# Changes to a nanobody against a CpXC domain-containing protein

The target was a CpXC domain-containing protein from Acidobacteriota.

Target sequence: MALDERDFFISRNDTRSDRLTCPRCKRVNEYQMRWVVRTRKDRIPPGADERDRALFAKLRDYMIRVDDSVTCKTCGKKFDIPSQHSLVFLQT

Starting nanobody (VHH), numbered sequentially along the chain: QVQLVESGGGLVQPGGSLRLSCAASGFTLGGFQFNWYRQVPGQGLEWVTSISRSGSTYYADSVKGRFTVSRDNPKSTVSLQMNSLKPEDTGVYYCMAIETSEDLLPHWGQGTQVTVSS

All structures and binding effects here are model predictions, and experiments might show something different.

## 1. Candidate S56T

Under S56T, the predicted affinity of the binder did not move appreciably. The change added a methyl group to Ser56 in CDR2 while keeping its hydroxyl. Neither the starting design nor this candidate could be placed reliably on the target, so there were no contacts to compare. The starting design was retained.

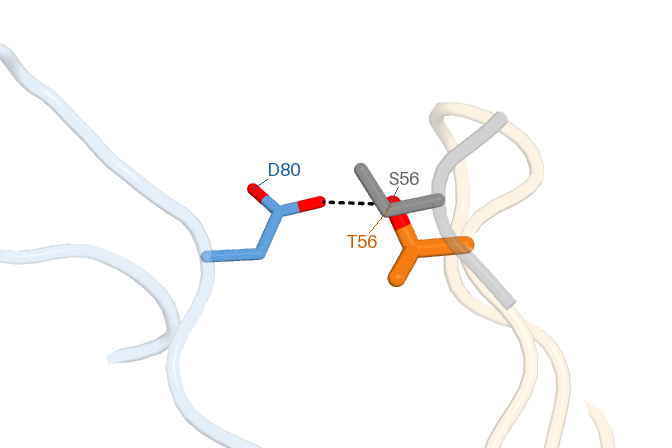
S56T is shown with target Asp80; in all close-ups the old side chain is gray, the new one orange and the target's residues blue. Here and below, any dashes link polar atoms that lie close in one sampled model; the text follows the consensus of the predictions, so the two can differ.

## 2. Candidate S50Q

For binding to the target, S50Q was predicted to be about neutral. Glutamine gave this CDR2 position a longer polar side chain, but the binder's position on the target remained uncertain. The change was not kept.

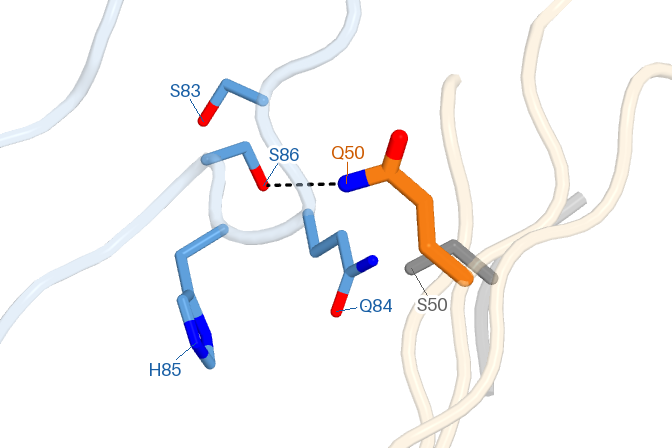
S50Q is shown with target Ser83, Gln84, His85 and Ser86.

## 3. Candidate D103N

For D103N, the model expected binding to hold roughly steady. Replacing aspartate with asparagine removed a negative charge from CDR3 with little difference in shape. No dependable binding arrangement emerged, and the starting design stayed in place.

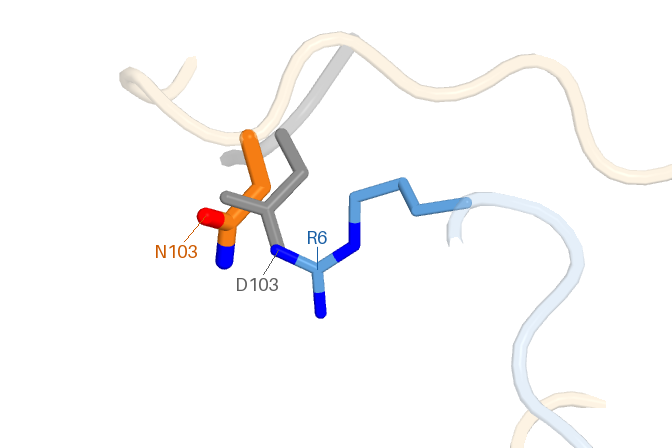
D103N is shown with target Arg6.

## 4. Candidate S54E, L104M

S54E and L104M together yielded a binder predicted to grip the target about as firmly as the best design so far. The first put an acid in CDR2, and the second swapped a branched hydrophobic side chain in CDR3 for a more flexible one. The complex was still too uncertain to interpret, and both were dropped.

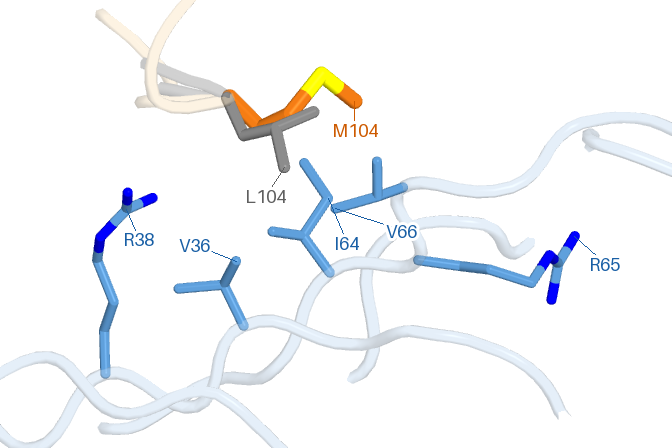
L104M is shown with target Val36, Arg38, Ile64, Arg65 and Val66.

## 5. Candidate S52V

S52V probably made little difference to predicted binding. Valine replaced a small hydroxyl-bearing side chain in CDR2 with a branched, nonpolar one. Once again the model found no convincing way to seat the binder, and Ser52 was retained.

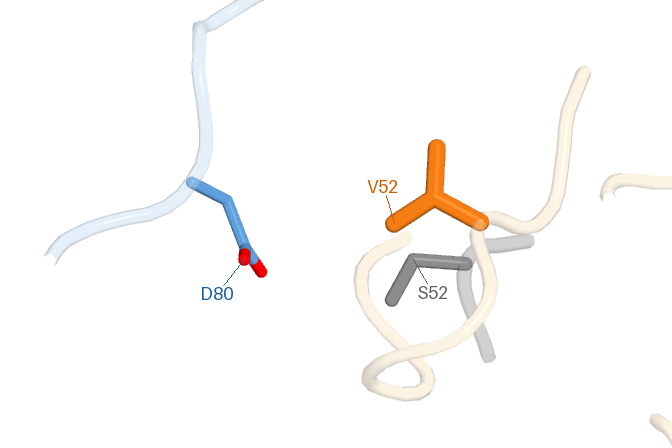
S52V is shown with target Asp80.

## 6. Candidate Y58W

Y58W likely made the design a tighter binder than the best design so far, according to the model. With Tyr58 the binder had lacked a well-defined position. With Trp58 it acquired one, and this CDR2 side chain lay against target Asp80, Ile81, Pro82 and Ser83, where a strand runs into a loop.

Tryptophan offers a broader flat surface than tyrosine, and aromatic rings pack well against proline and exposed backbone. The larger ring may therefore have covered enough of this stretch to anchor the binder. Y58W was carried forward.

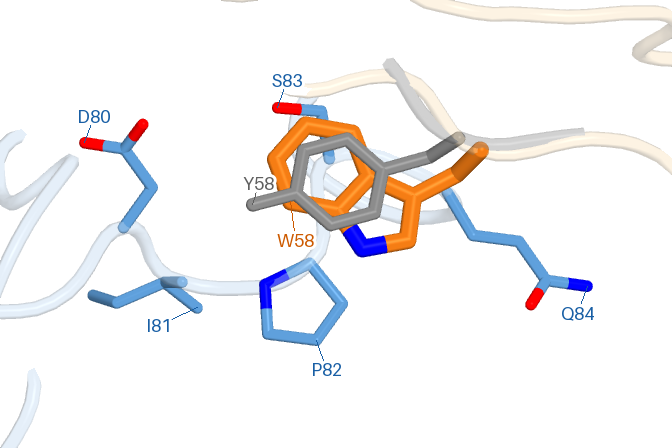
Y58W is shown with target Asp80, Ile81, Pro82, Ser83 and Gln84.

## 7. Candidate S56N, T100V

Under S56N and T100V, the computed affinity stayed about where it was. Binder Ser56 had both hydrogen-bonded to and packed against target Asp80, and Asn56 kept only the hydrogen bond. In CDR3, Thr100 had only grazed target Asp68, whereas Val100 rested against it.

A nonpolar side chain has little to offer a carboxylate, so the extra contact may have been worth little, or the two changes may have offset each other. Neither was kept.

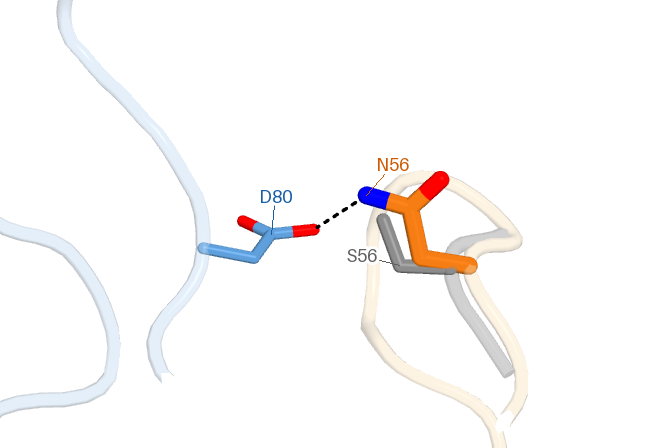
S56N is shown with target Asp80.

## 8. Candidate S54R

For binding to the target, S54R was essentially neutral in the prediction. The hydrogen bond from binder Ser54 to target Asp80 became a salt bridge from Arg54, while framework Leu45 lost its packing against target Phe89.

Asp80 already had a partner in binder Ser56, and a flexible arginine pays a price in shed water and lost mobility, which may explain the lack of gain. Ser54 was retained.

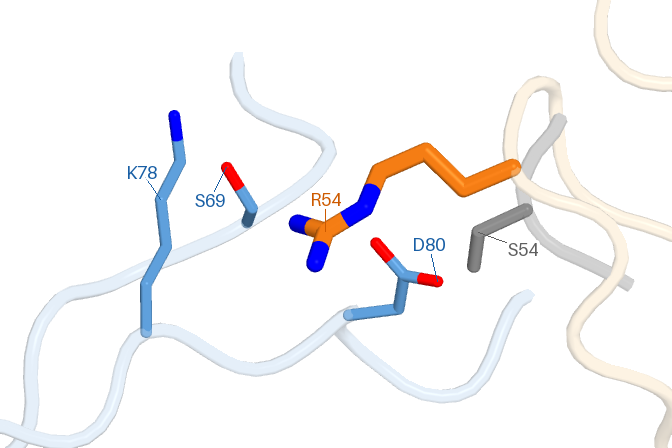
S54R is shown with target Ser69, Lys78 and Asp80.

## 9. Candidate D103N, L105R

For D103N with L105R, the model expected binding to rise. Binder Leu105 in CDR3 had packed against the helical target residues Glu5 and Arg6. Arg105 formed salt bridges with Asp4 and Glu5 and still packed against Arg6, although this brought like charges close together.

Binder Asp103 had made a salt bridge with target Arg6 and a backbone hydrogen bond to Arg38. Asn103 gave up both, but hydrogen-bonded to Arg6 and stayed packed against it. Elsewhere, binder Ile98 gained contact with target Ser86, and Leu45 left Phe89.

The pair made CDR3 more positive, which plausibly suited the two target acids. D103N had been tested alone only in a binder with no settled position, so the credit could not be divided. Both changes were carried forward.

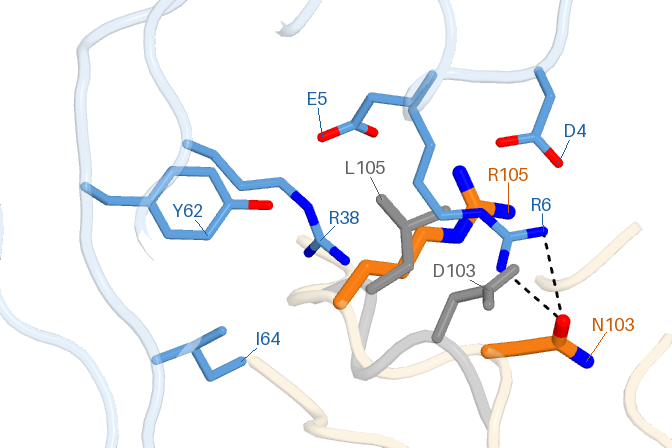
L105R and D103N are shown with target Asp4, Glu5, Arg6, Arg38, Tyr62 and Ile64.

## 10. Candidate S50T, N103D

S50T and N103D yielded a binder predicted to grip the target less firmly than the best design so far. Binder Thr50 packed against target Ser83, as Ser50 had. Asp103 recovered its salt bridge with target Arg6 and its backbone hydrogen bond to Arg38, but binder Arg105 lost its salt bridge with Glu5.

An acid at position 103 may have been unwelcome near the target's acidic residues, despite pairing with Arg6. A cost from the extra methyl group of Thr50 could not be excluded. Both changes were discarded.

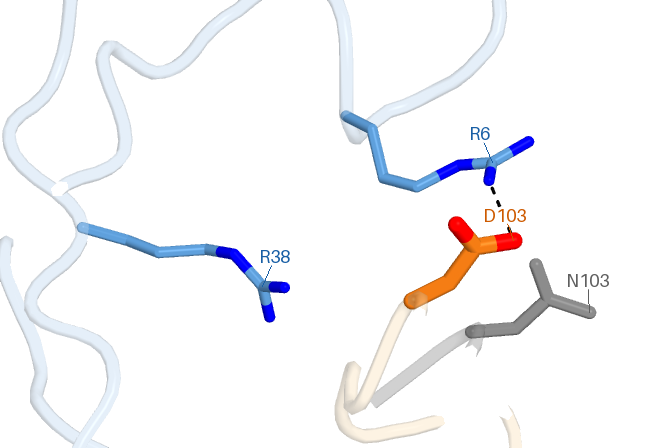
N103D is shown with target Arg6 and Arg38.

## 11. Candidate L104P

L104P probably improved binding, and by a large predicted margin. Binder Pro104 made the same contacts as Leu104: a backbone hydrogen bond to target Arg38 and packing against Ile64 and Val66. The differences lay in the surrounding CDR3. Thr100 gained a hydrogen bond to target Asp68, Asn103 gained one to Arg38, and Arg105 packed against Glu5, while Ile98 lost contact with Ser86.

Proline restricts backbone rotation while still presenting a nonpolar surface. It may have held the loop in a shape that let its neighbors engage the target. L104P was carried forward.

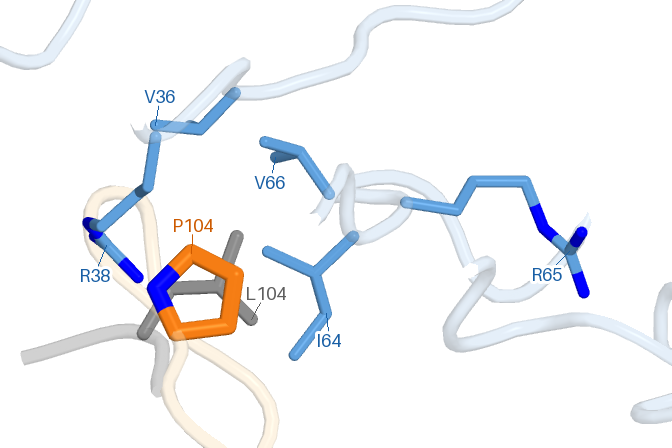
L104P is shown with target Val36, Arg38, Ile64, Arg65 and Val66.

## 12. Candidate Q33S, P106I

Q33S with P106I likely made the design a looser binder than the best design so far, by the model's estimate. Binder Gln33 in CDR1 had hydrogen-bonded to target Ser83 and Ser86, whereas the shorter Ser33 made no lasting contact. In CDR3, Ile106 kept the packing of Pro106 against target Tyr62 and Leu87 and added Ile64.

Binder Thr100 lost its hydrogen bond to Asp68, and Arg105 shifted from Glu5 to Asp4, with its charge near Arg6. Either the missing CDR1 bonds or the rearranged CDR3 could have accounted for the loss. Neither change was kept.

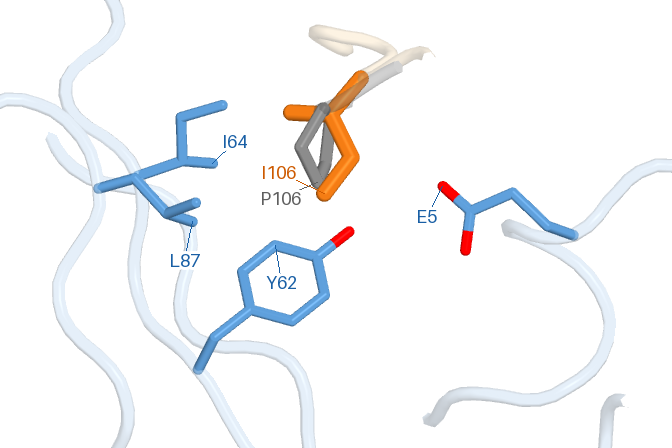
P106I is shown with target Glu5, Tyr62, Ile64 and Leu87.

## 13. Candidate S101G, P106I

Under S101G and P106I, the predicted affinity moved sharply downward. Binder Gly101, like Ser101, only brushed target Val66, and Ile106 again added packing against Ile64. Binder Asn103 gained packing against target Arg6, and Pro104 against Val36. However, Thr100 lost its bond to Asp68, and Arg105 traded its salt bridge with Glu5 for one with Asp4.

These exchanges did not explain so large a drop. Adding a glycine and removing a proline both free the backbone, so CDR3 may have become too mobile. The candidate was set aside.

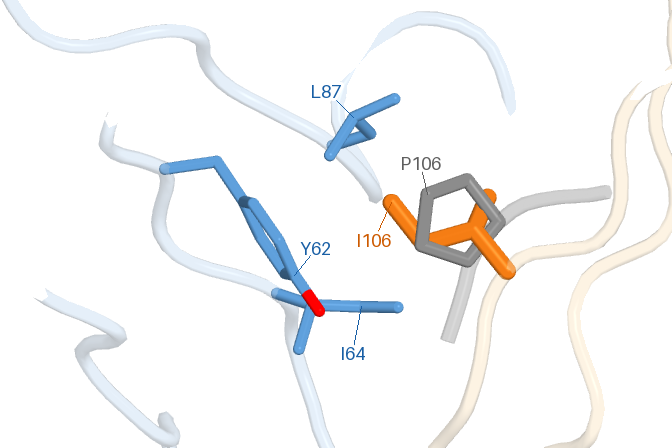
P106I is shown with target Tyr62, Ile64 and Leu87.

## 14. Candidate P106I

For binding to the target, P106I alone was predicted to be detrimental. Binder Ile106 touched target Ile64 as well as Tyr62 and Leu87, and Pro104 reached Val36. Meanwhile, Arg105 left Glu5 for Asp4, close to the like charge of Arg6, and framework Trp108 lost its packing against Leu87.

The added hydrophobic contact apparently did not make up for losing proline's hold on the backbone. Because this change sufficed for a predicted loss, the cost of Q33S in candidate 12 remained unclear, while the steeper drop in candidate 13 suggested an added penalty from S101G. Pro106 was retained.

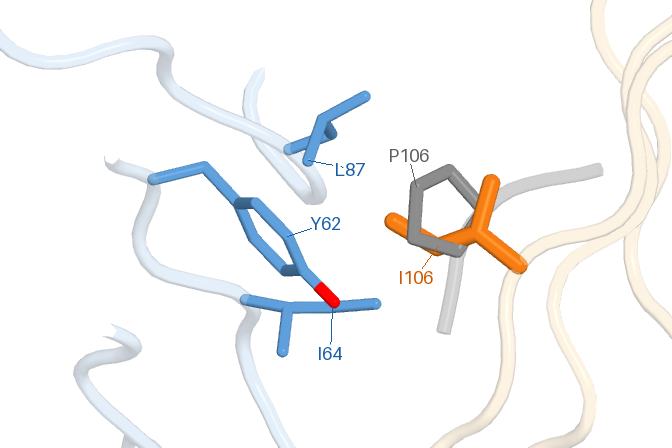
P106I is shown with target Tyr62, Ile64 and Leu87.

## 15. Candidate S101A, P104I

For S101A with P104I, the model expected binding to fall. Binder Ala101 lost the faint contact of Ser101 with target Val66. Ile104 preserved the backbone hydrogen bond to Arg38 and the packing against Ile64 and Val66, and also reached Val36, but binder Asn103 lost its hydrogen bond to Arg38.

That bond had appeared with Pro104, consistent with proline positioning its neighbor better than leucine or isoleucine did. S101A may also have contributed, and both changes were dropped.

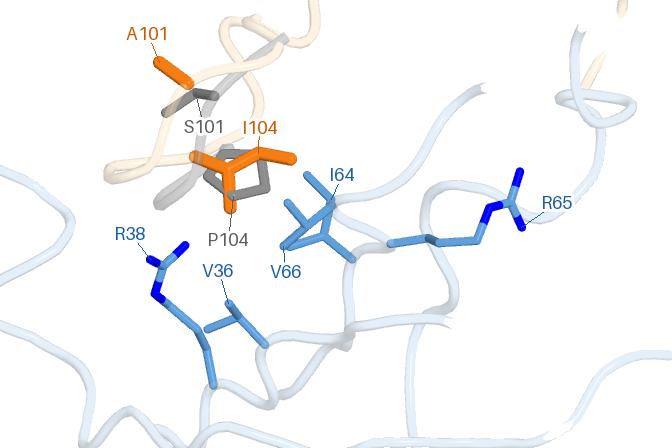
P104I and S101A are shown with target Val36, Arg38, Ile64, Arg65 and Val66.

## 16. Candidate R105F

R105F yielded a binder expected to grip the target about as firmly as the best design so far. Binder Phe105 packed against target Glu5 and Arg6, as Arg105 had, but could form no salt bridge. Binder Pro106 gained contact with Ile64.

Packing may have compensated for the lost charge pair. The salt bridge with Glu5 thus appeared dispensable, making its disappearance an unlikely sole cause of the earlier losses. Arg105 was retained.

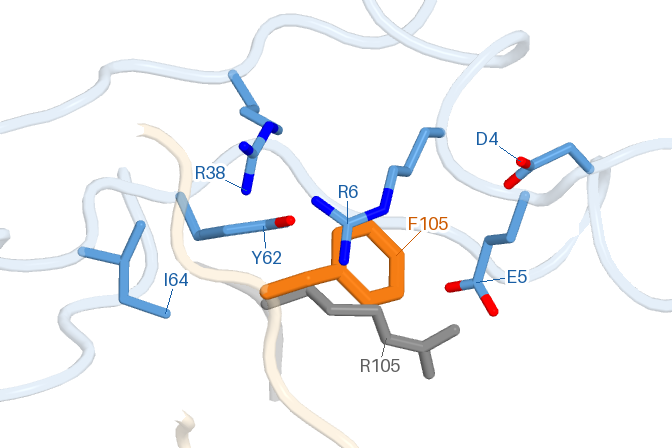
R105F is shown with target Asp4, Glu5, Arg6, Arg38, Tyr62 and Ile64.

## 17. Candidate T100A, E102D

T100A and E102D together probably left predicted binding much as it was. Binder Ala100 lost the hydrogen bond that Thr100 had made to target Asp68, while Asp102, though shorter than Glu102, kept the salt bridge with Arg34. Unless the changes offset each other, the Thr100 bond mattered little and either acid served at position 102. Neither change was kept.

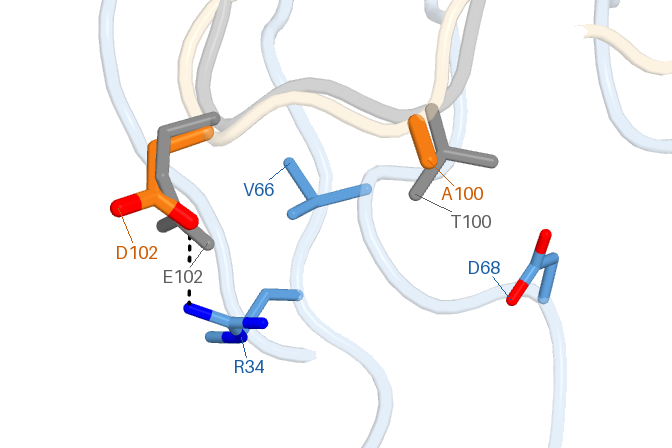
E102D and T100A are shown with target Arg34, Val66 and Asp68.

## Final design and the preferences of the target

The best design overall was candidate 11, carrying Y58W, D103N, L104P and L105R. It had a confidently modelled interface and was predicted to bind far better than the starting nanobody.

Final sequence: QVQLVESGGGLVQPGGSLRLSCAASGFTLGGFQFNWYRQVPGQGLEWVTSISRSGSTWYADSVKGRFTVSRDNPKSTVSLQMNSLKPEDTGVYYCMAIETSENPRPHWGQGTQVTVSS

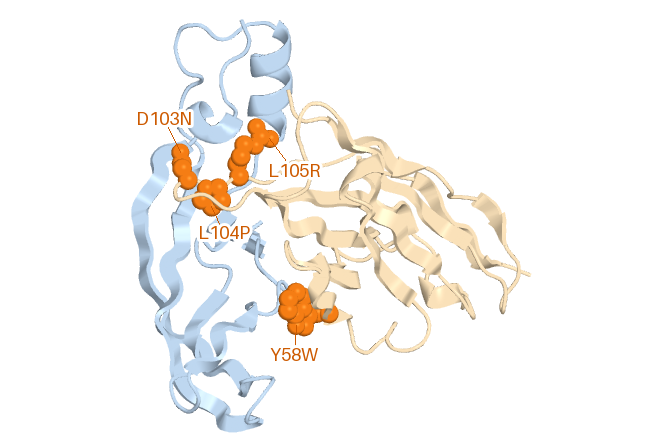
The whole final complex is shown with the target in pale blue, the binder in pale orange and the side chains that differ from the start as orange spheres.

The predictions favored a broad aromatic side chain, tryptophan, at binder position 58, lying across target Asp80 to Ser83. Around it, binder Ser52, Ser54 and Ser56 hydrogen-bonded to Asp80, Arg53 paired with Asp68, and Gln33 reached Ser83 and Ser86. These contacts were present in the final model, although their individual worth was not established.

In CDR3, the predictions favored prolines at positions 104 and 106, set against the hydrophobic surface of target Tyr62, Ile64, Val66 and Leu87. Binder Met96, Ile98 and Trp108 extended this packing, with Trp108 also reaching Phe89. The preferred combination had neutral Asn103 bonding to target Arg6 and Arg38, and a large residue at 105, either arginine or phenylalanine, against Glu5 and Arg6. An acid at 102 paired with target Arg34.

The predictions argued against exchanging the CDR3 prolines for bulkier aliphatic residues and, less directly, against glycine at 101 or aspartate at 103. Extra contacts and salt bridges were not reliably rewarded, and a well-held CDR3 shape appeared to matter more.